Client: My starting design is a 74-residue minibinder with this sequence: GAKEELERVEQEMREYVLDFYDEVGALGERFMASNSGEEDDKIADELEAKIKEFNAVIKEYQAEIKALRELVAQ

The target is a DUF305 domain-containing protein from Bacillota: MVAKATAPRRENVPRHILFSITGKDAILFSGQKKGGMPDMKNDDIELLREVQRNAEMGMHALEVINPKVYDDSMALMLARESFKYGELHDRARAVLLSKNQTPDPVNKVKQLMLTASIQGNTLLNSTTSHMAEMLIRGSSMGMTSLWKAMNRNEKADGQALELAGELLDFEENNIRELKRYL

Modelled complex:
Amino acid sequence: MVAKATAPRRENVPRHILFSITGKDAILFSGQKKGGMPDMKNDDIELLREVQRNAEMGMHALEVINPKVYDDSMALMLARESFKYGELHDRARAVLLSKNQTPDPVNKVKQLMLTASIQGNTLLNSTTSHMAEMLIRGSSMGMTSLWKAMNRNEKADGQALELAGELLDFEENNIRELKRYL
Amino acid sequence: GAKEELERVEQEMREYVLDFYDEVGALGERFMASNSGEEDDKIADELEAKIKEFNAVIKEYQAEIKALRELVAQ
């Protein structure tokens, strides 16, 4: 039997909750898409904007998931994480402004897709363990996006590199904290 | 009975959520292929409308499920 259908098409495969999370979450943290290149490259500015966007996405994710969390210790942890994302966002924004640059807002499609992902997934599985899994995946994707931005912006240094490193360390700590809830 | 109806409605809601993911996934694929801000804006508008519709439909499901759970608990 010659099975031409051995290469599954996404729309023809029955959906599974885990498949939906994985596929859509990758779009949320893509650093670059077709036609989105900045006009003129400055490694510090590009990395600072990535830090600002990454932190903004983190704050948004926590805003959407926060009312769904019922475990008191997780709620407290996520409140502290939200504050830290806000601090990193504001520091990256301040450095950009001091360099006569503007923050680059998070793409609205990416924000709406993040909202949709969290809302759907928490309706299908509202356990604390599942929420931890979603958040670990989000942190991992954010770190991957940030590593890619650092690789594209090798000449970045000073405050830009320091803030990127702080965000990476924070995300690594978030994953360690979240592992206890799996 | 009420228990059977509750199970049916819960399953119907799950299927609706999965269909919603298919639609969102398709919009995500359009976004990745897009090379213009105008197309991105259209995708955002469609996605926002889908989320608004989703929230309204889910609210109705949750109200029905709540009422059925109260009947089953009696």
């Amino acid at each position: 039997m010659v099975a031409k259908a051995t290469a599954p098409r996404r729309e023809n495969v029955p959906r599974h909750i885990l498949f939906s999370i994985t596929g859509k979450d990758a779009i949320l943290f893509s650093g670059q898409k077709k036609g989105g290149m900045p006009d003129m490259k400055n490694d510090d500015i590009e990395l600072l904007r990535e830090v600002q966007r990454n932190a903004e996405m983190g704050m948004h994710a926590l805003e959407v998931i926060n009312p769904k969390v019922y475990d008191d210790s997780m709620a407290l942890m996520l409140a502290r994480e939200s504050f830290k994302y806000g601090e990193l966002h504001d520091r990256a924004r301040a450095v950009l402004l001091s360099k006569n640059q503007t923050p680059d807002p998070v793409n609205k499609v990416k924000q709406l897709m993040l909202t949709a992902s969290i809302q759907g997934n928490t309706l299908l599985n509202s356990t604390t363990s599942h929420m931890a899994e979603m958040l670990i995946r989000g942190s991992s994707m954010g770190m991957t996006s940030l590593w890619k931005a650092m690789n594209r912006n090798e000449k970045a240094d000073g405050q830009a590199l320091e803030l990127a490193g702080e965000l990476l360390d924070f995300e690594e700590n978030n994953i360690r904290e979240l592992k206890r809830y799996l | 009975g009420a228990k059977e109806e509750l199970e049916r409605v819960e399953q119907e809601m799950r299927e609706y959520v999965l269909d919603f993911y298919d639609e969102v996934g398709a919009l995500g694929e359009r976004f990745m292929a897009s090379n213009s801000g105008e197309e991105d804006d259209k995708i955002a508008d469609e996605l926002e409308a889908k989320i608004k519709e989703f929230n309204a439909v889910i609210k109705e499901y949750q109200a029905e499920i709540k009422a059925l759970r109260e009947l089953v608990a009696q």

How does the binder sit on it?

Consultant: Nothing here comes from an assay; every structure and every effect on binding is a model's prediction. Two binder helices lie along a largely hydrophobic target helix. At one end, binder F31 meets target I27, V109 and their neighbours. In the middle, binder F20, V24, L47 and I51 cover target L112, M113 and A116. At the other end, binder V17, Y21, F54 and I58 gather around target G120, L123 and L124. Each trial is compared with the parent, the best design so far.

Client: Binder F31 rests against target I27, K33, N107, V109 and K110. With F31→D, would the complex be more or less stable?

Consultant: Far less stable, by prediction. Aspartate keeps only target V109, the binder shifts, and binder D40 loses its salt bridge to target K33. A small charged group probably cannot fill the ring's greasy site.

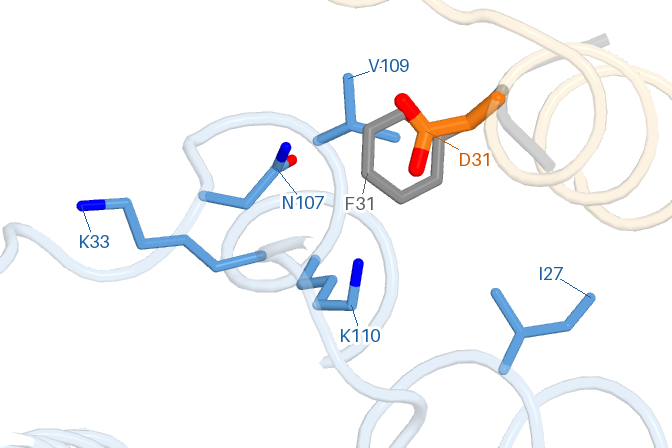
F31→D beside target I27, K33, N107, V109 and K110, with the old side chain gray, the new one orange and target residues blue. In every panel, a dashed line is a polar contact in that particular model; the text counts only contacts that most of the models share.

Client: Binder M32 touches target I27, and binder A44 touches target K108. Is M32→L + A44→W a stronger binder?

Consultant: No, it is predicted to be much weaker. No reliable placement emerges, so there are no contacts to interpret. Tryptophan may crowd the interface, but either replacement could be responsible.

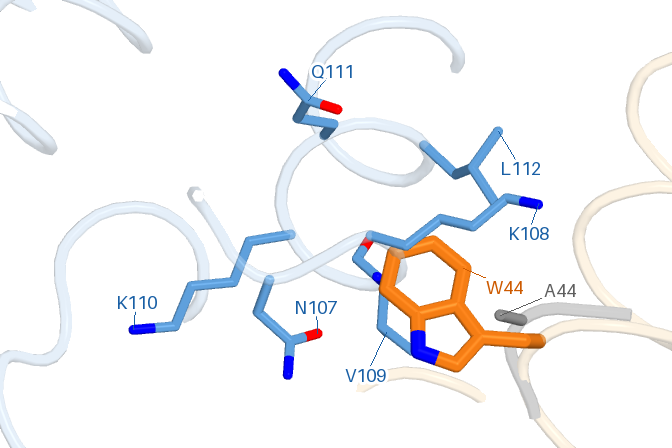
A44→W laid onto the parent's pose, beside target residues N107 through L112.

Client: Binder E48 forms a salt bridge with target K108, and binder I58 touches target L123. Is E48→Q + I58→T worse at binding than the parent?

Consultant: No, it is predicted to be better, and it becomes the parent. Q48 only grazes target K108 and L112, while T58 keeps target L123. Binder M13 gains target L123, and binder F54 gains target Q119 and G120. Closer seating at that end may explain the gain, though neither replacement can take the credit alone.

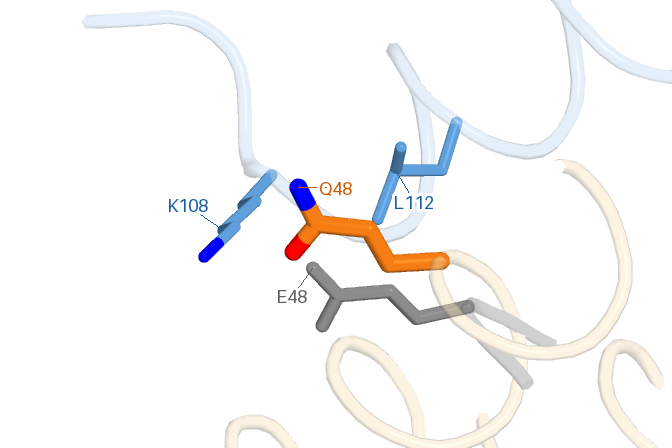
E48→Q beside target K108 and L112.

Client: Binder Q11 has no lasting contact, and binder V17 touches target L124. Would Q11→E + V17→I make the complex more or less stable?

Consultant: About equally stable in the model, so the parent stays. I17 adds target G120 and L123, but binder M13 loses target L123, perhaps an even trade.

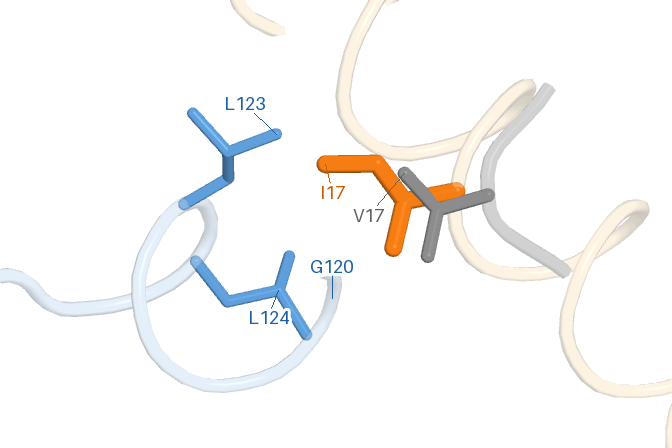
V17→I beside target G120, L123 and L124.

Client: Binder F20 covers target A116, and binder L47 covers target L112 and M113. Does F20→V + L47→Q bind more strongly?

Consultant: No, predicted binding is far weaker, and the binder finds no convincing position. Shrinking one side chain and making the other polar probably undermines the hydrophobic centre, though their effects cannot be separated.

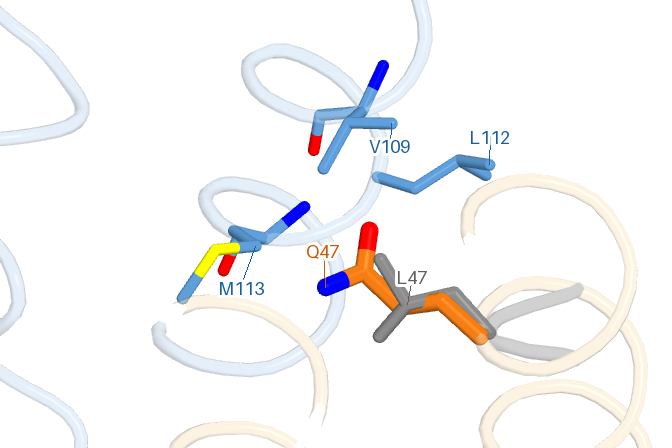
L47→Q laid onto the parent's pose, beside target V109, L112 and M113.

Client: Binder G25 just brushes target K24, as binder N55 does target Q119. Is G25→E + N55→Y worse than the parent?

Consultant: Yes, it is predicted to bind worse. E25 reaches target I17 and K24, and Y55 hydrogen bonds to target Q119. However, binder Y21 loses target I21, and binder F54 loses target G120. The added bulk may disturb existing packing.

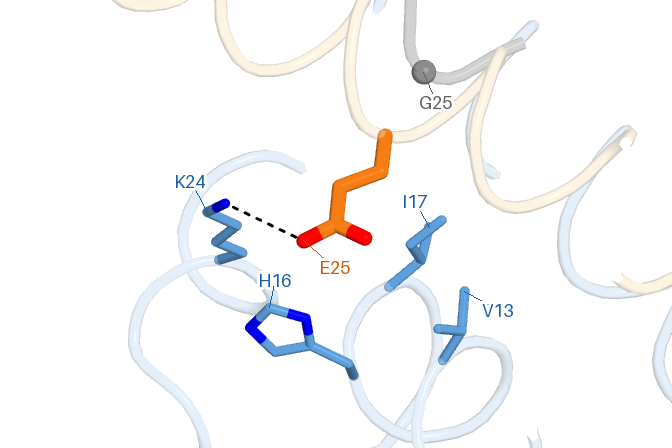
G25→E beside target V13, H16, I17 and K24.

Client: Binder Y21 lies against target I21 and G120, and hydrogen bonds to target G120 and N121. Would Y21→W raise or lower the complex's stability?

Consultant: Computed stability is about the same, so the parent stays. W21 contacts target S117, G120 and N121 without those hydrogen bonds. The binder shifts, and its E29 loses a salt bridge to target K24. New packing may offset the losses, or those bonds may contribute little.

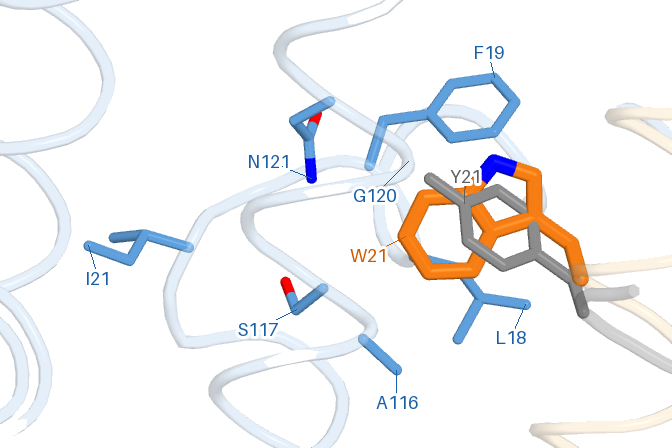
Y21→W beside target I21, S117, G120 and N121.

Client: Binder Q48 makes only glancing contact with target K108 and L112. Is Q48→N a stronger binder?

Consultant: No, it is expected to bind about as well, and is not kept. N48 settles against target L112, and either neutral amide seems adequate here.

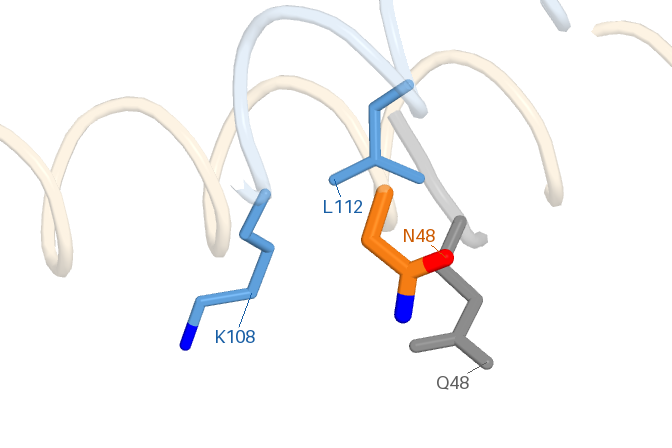
Q48→N beside target K108 and L112.

Client: Binder R14 grazes target L124, and binder F20 sits on target A116. Is R14→A + F20→Y worse than the parent?

Consultant: Yes, the prediction is worse. A14 makes no consistent contact, while Y20 keeps target A116 and hydrogen bonds to its backbone. The binder moves, separating its V17 from target L124 and its E29 from target K24. Accommodating the hydroxyl may cause this, but losing arginine could also matter.

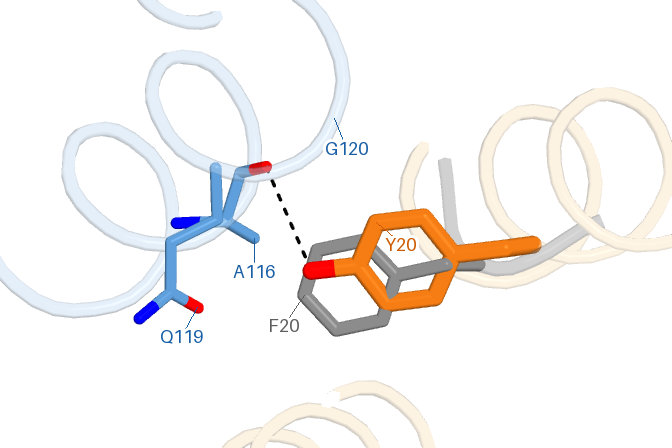
F20→Y beside target A116, Q119 and G120.

Client: In this parent, binder F31 touches target I27, N107, V109 and K110. With F31→L, would the complex be more or less stable?

Consultant: Less stable, in the model. Leucine keeps target V109 and K110 but loses I27 and N107. Being hydrophobic is apparently not enough; spanning this site seems to take a broad ring.

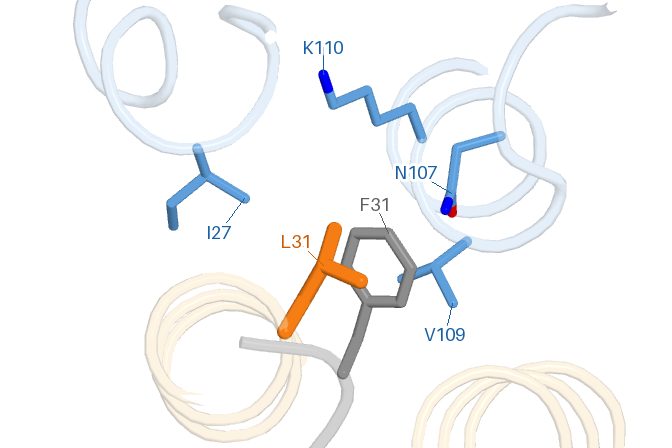
F31→L beside target I27, N107, V109 and K110.

Client: Binder F31 has those same partners, and binder T58 touches target L123. Is F31→W + T58→Y a stronger binder?

Consultant: No, predicted binding is similar, so the parent stays. W31 keeps phenylalanine's partners and hydrogen bonds to target N107. Y58 lies against target Q119, T122 and L123, with hydrogen bonds to target K68 and T122. This fits an aromatic preference at binder position 31, though the contacts don't explain why the extra bonds bring no gain.

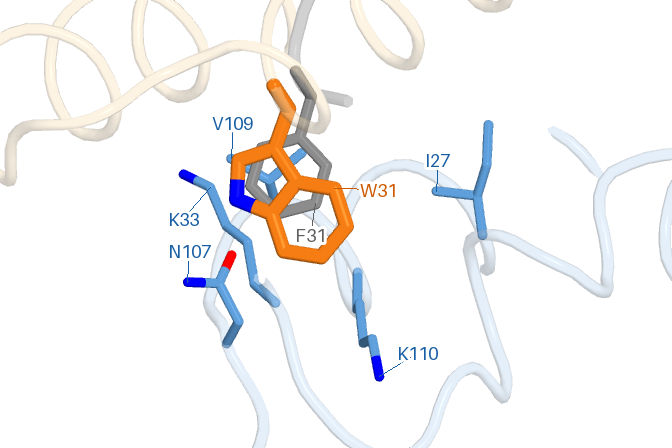
F31→W beside target I27, K33, N107, V109 and K110.

Client: Binder F54 nestles against target Q119, G120 and L123. Does F54→Y bind worse than the parent?

Consultant: Yes, it is computed to bind worse. Y54 hydrogen bonds to the backbone of target Q119 but loses target G120. New bonds from binder F31 and S34 to target K33 don't compensate. The hydroxyl probably hinders close packing, and is costly to strip of water.

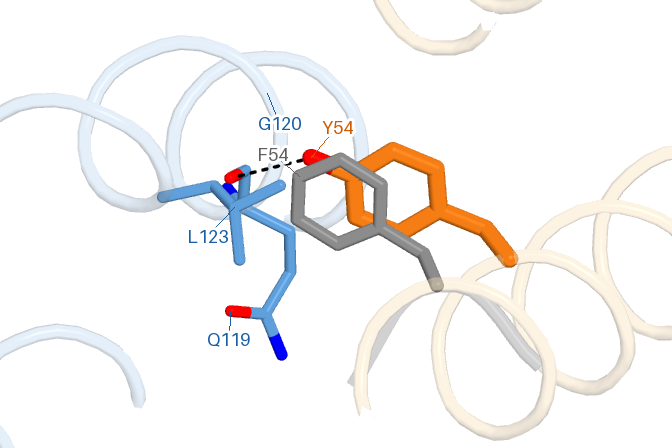
F54→Y beside target Q119, G120 and L123.

Client: Binder A44 meets target K108, and binder L47 meets target L112 and M113. Would A44→M + L47→F leave the complex more or less stable?

Consultant: Much less stable, by prediction. The binder is displaced: M44 touches target L28 and V109, and F47 has no steady partner. Binder V24 loses target A116, and binder F31 loses target I27. The larger pair probably doesn't fit the original arrangement, though neither is tested alone.

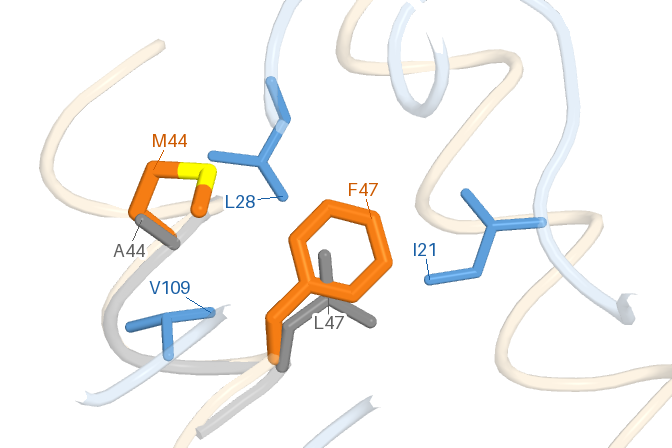
A44→M + L47→F, with the old binder laid onto the new pose, beside target I21, L28 and V109.

Client: Binder G28 lightly touches target I27 and M113, as binder D40 does target N107 and V109. Is G28→L + D40→Y worse than the parent?

Consultant: Yes, modelled binding is worse. L28 contacts target T22, K24 and M113, while Y40 hardly reaches target V109. Binder E29 loses its salt bridge to target K24. Leucine may intrude there, but removing aspartate could contribute too.

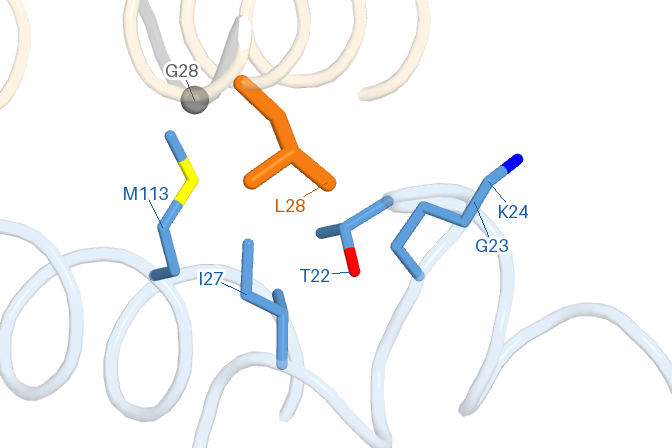
G28→L beside target T22, K24, I27 and M113.

Client: Binder Y21 contacts target I21 and hydrogen bonds to target G120 and N121. Is Y21→L worse at binding than the parent?

Consultant: No, it is predicted to be better, and this is the new parent. L21 rests on target G120 without hydrogen bonds, while binder V17 gains target L123 and binder L18 gains target L124. Since tryptophan brings no gain here, leucine's compactness is the likely advantage, letting its neighbours approach the target.

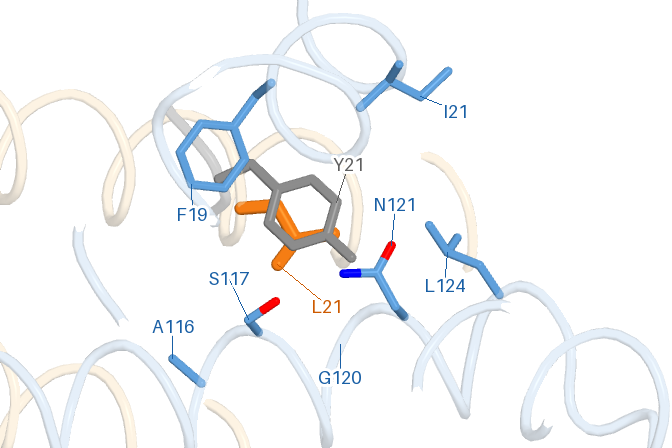
Y21→L beside target I21, G120, N121 and L124.

Client: Binder D22 forms a salt bridge with target R15. With D22→L, would the complex be more or less stable?

Consultant: About equally stable, by prediction, so aspartate stays. Leucine contacts target I21 instead, which may make up for the lost charge pair.

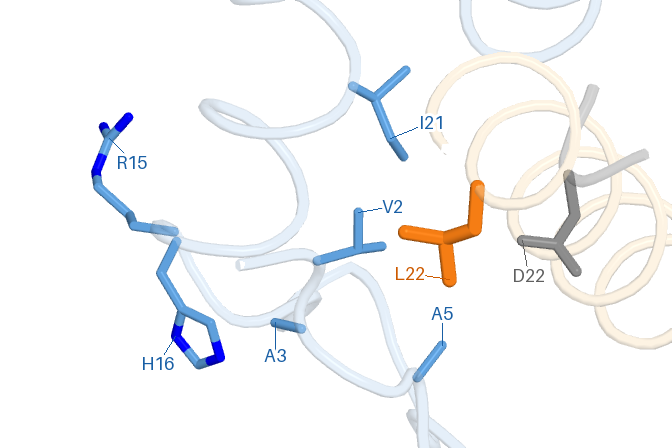
D22→L beside target R15, H16 and I21.

Client: Binder V17 now touches target G120, L123 and L124. Is V17→I alone a stronger binder?

Consultant: No, it is expected to bind about as well, and valine stays. Isoleucine has the same partners, so its extra carbon seems to add little.

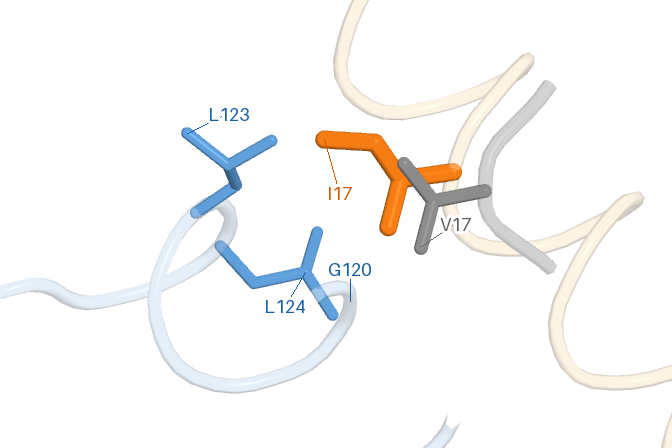
V17→I beside target G120, L123 and L124.

Client: Binder L18 leans on target L124. Is L18→F worse than the parent?

Consultant: No, the prediction is equivalent, and the parent stays. Phenylalanine also leans on target L124, suggesting that leucine already supplies enough surface.

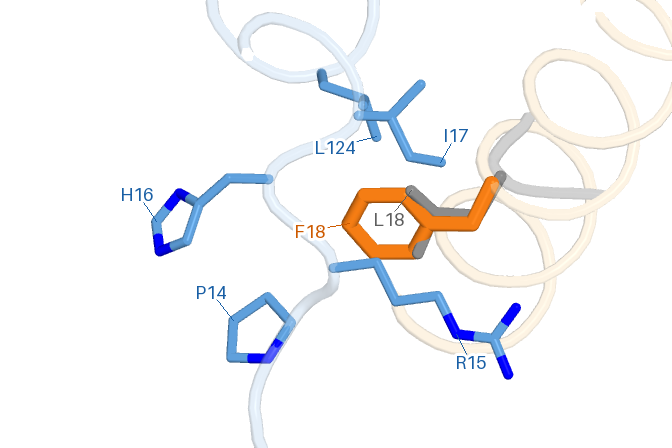
L18→F beside target P14, R15, H16, I17 and L124.

Client: Which design comes out best overall?

Consultant: The one carrying Y21→L + E48→Q + I58→T, which has a confidently modelled interface and is predicted to bind far better than the start: GAKEELERVEQEMREYVLDFLDEVGALGERFMASNSGEEDDKIADELQAKIKEFNAVTKEYQAEIKALRELVAQ

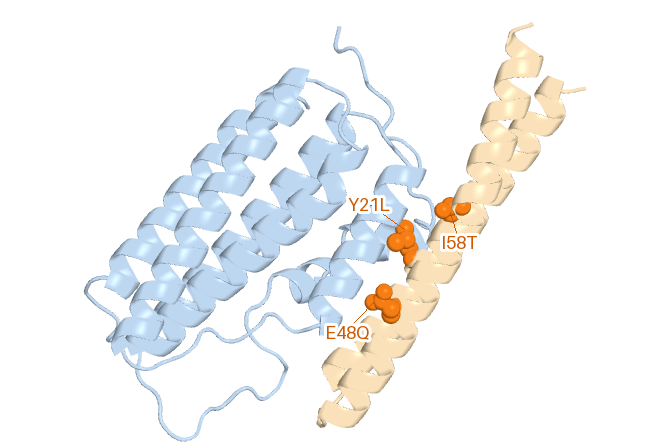
The whole final complex, with the target pale blue, the binder pale orange and side chains that differ from the start as orange spheres.

Client: So what does this target want from a binder?

Consultant: The predictions favor a closely fitted hydrophobic face along the target helix from V109 to L124. At one end, they favor an aromatic ring at binder position 31, spanning target I27, N107, V109 and K110. Leucine falls short there, and aspartate far more so.

In the middle, they favor keeping binder F20, L47 and a small A44, although that evidence comes from paired replacements. Binder V24, I43 and I51 also line this face, but are untested.

Around target G120, L123 and L124, they favor leucine over a large ring at binder position 21, and phenylalanine over tyrosine at 54. Glycine has no side chain, so the target surface there probably rewards close approach. Binder positions 17 and 18 accept somewhat larger hydrophobic residues without benefit. A neutral amide at 48 together with threonine at 58 is favored over the starting pair.

The predictions argue against making the central patch polar, overfilling it, or adding hydrogen bonds at the expense of packing. Every tyrosine that gains a hydrogen bond here belongs to a variant predicted to bind no better than its parent.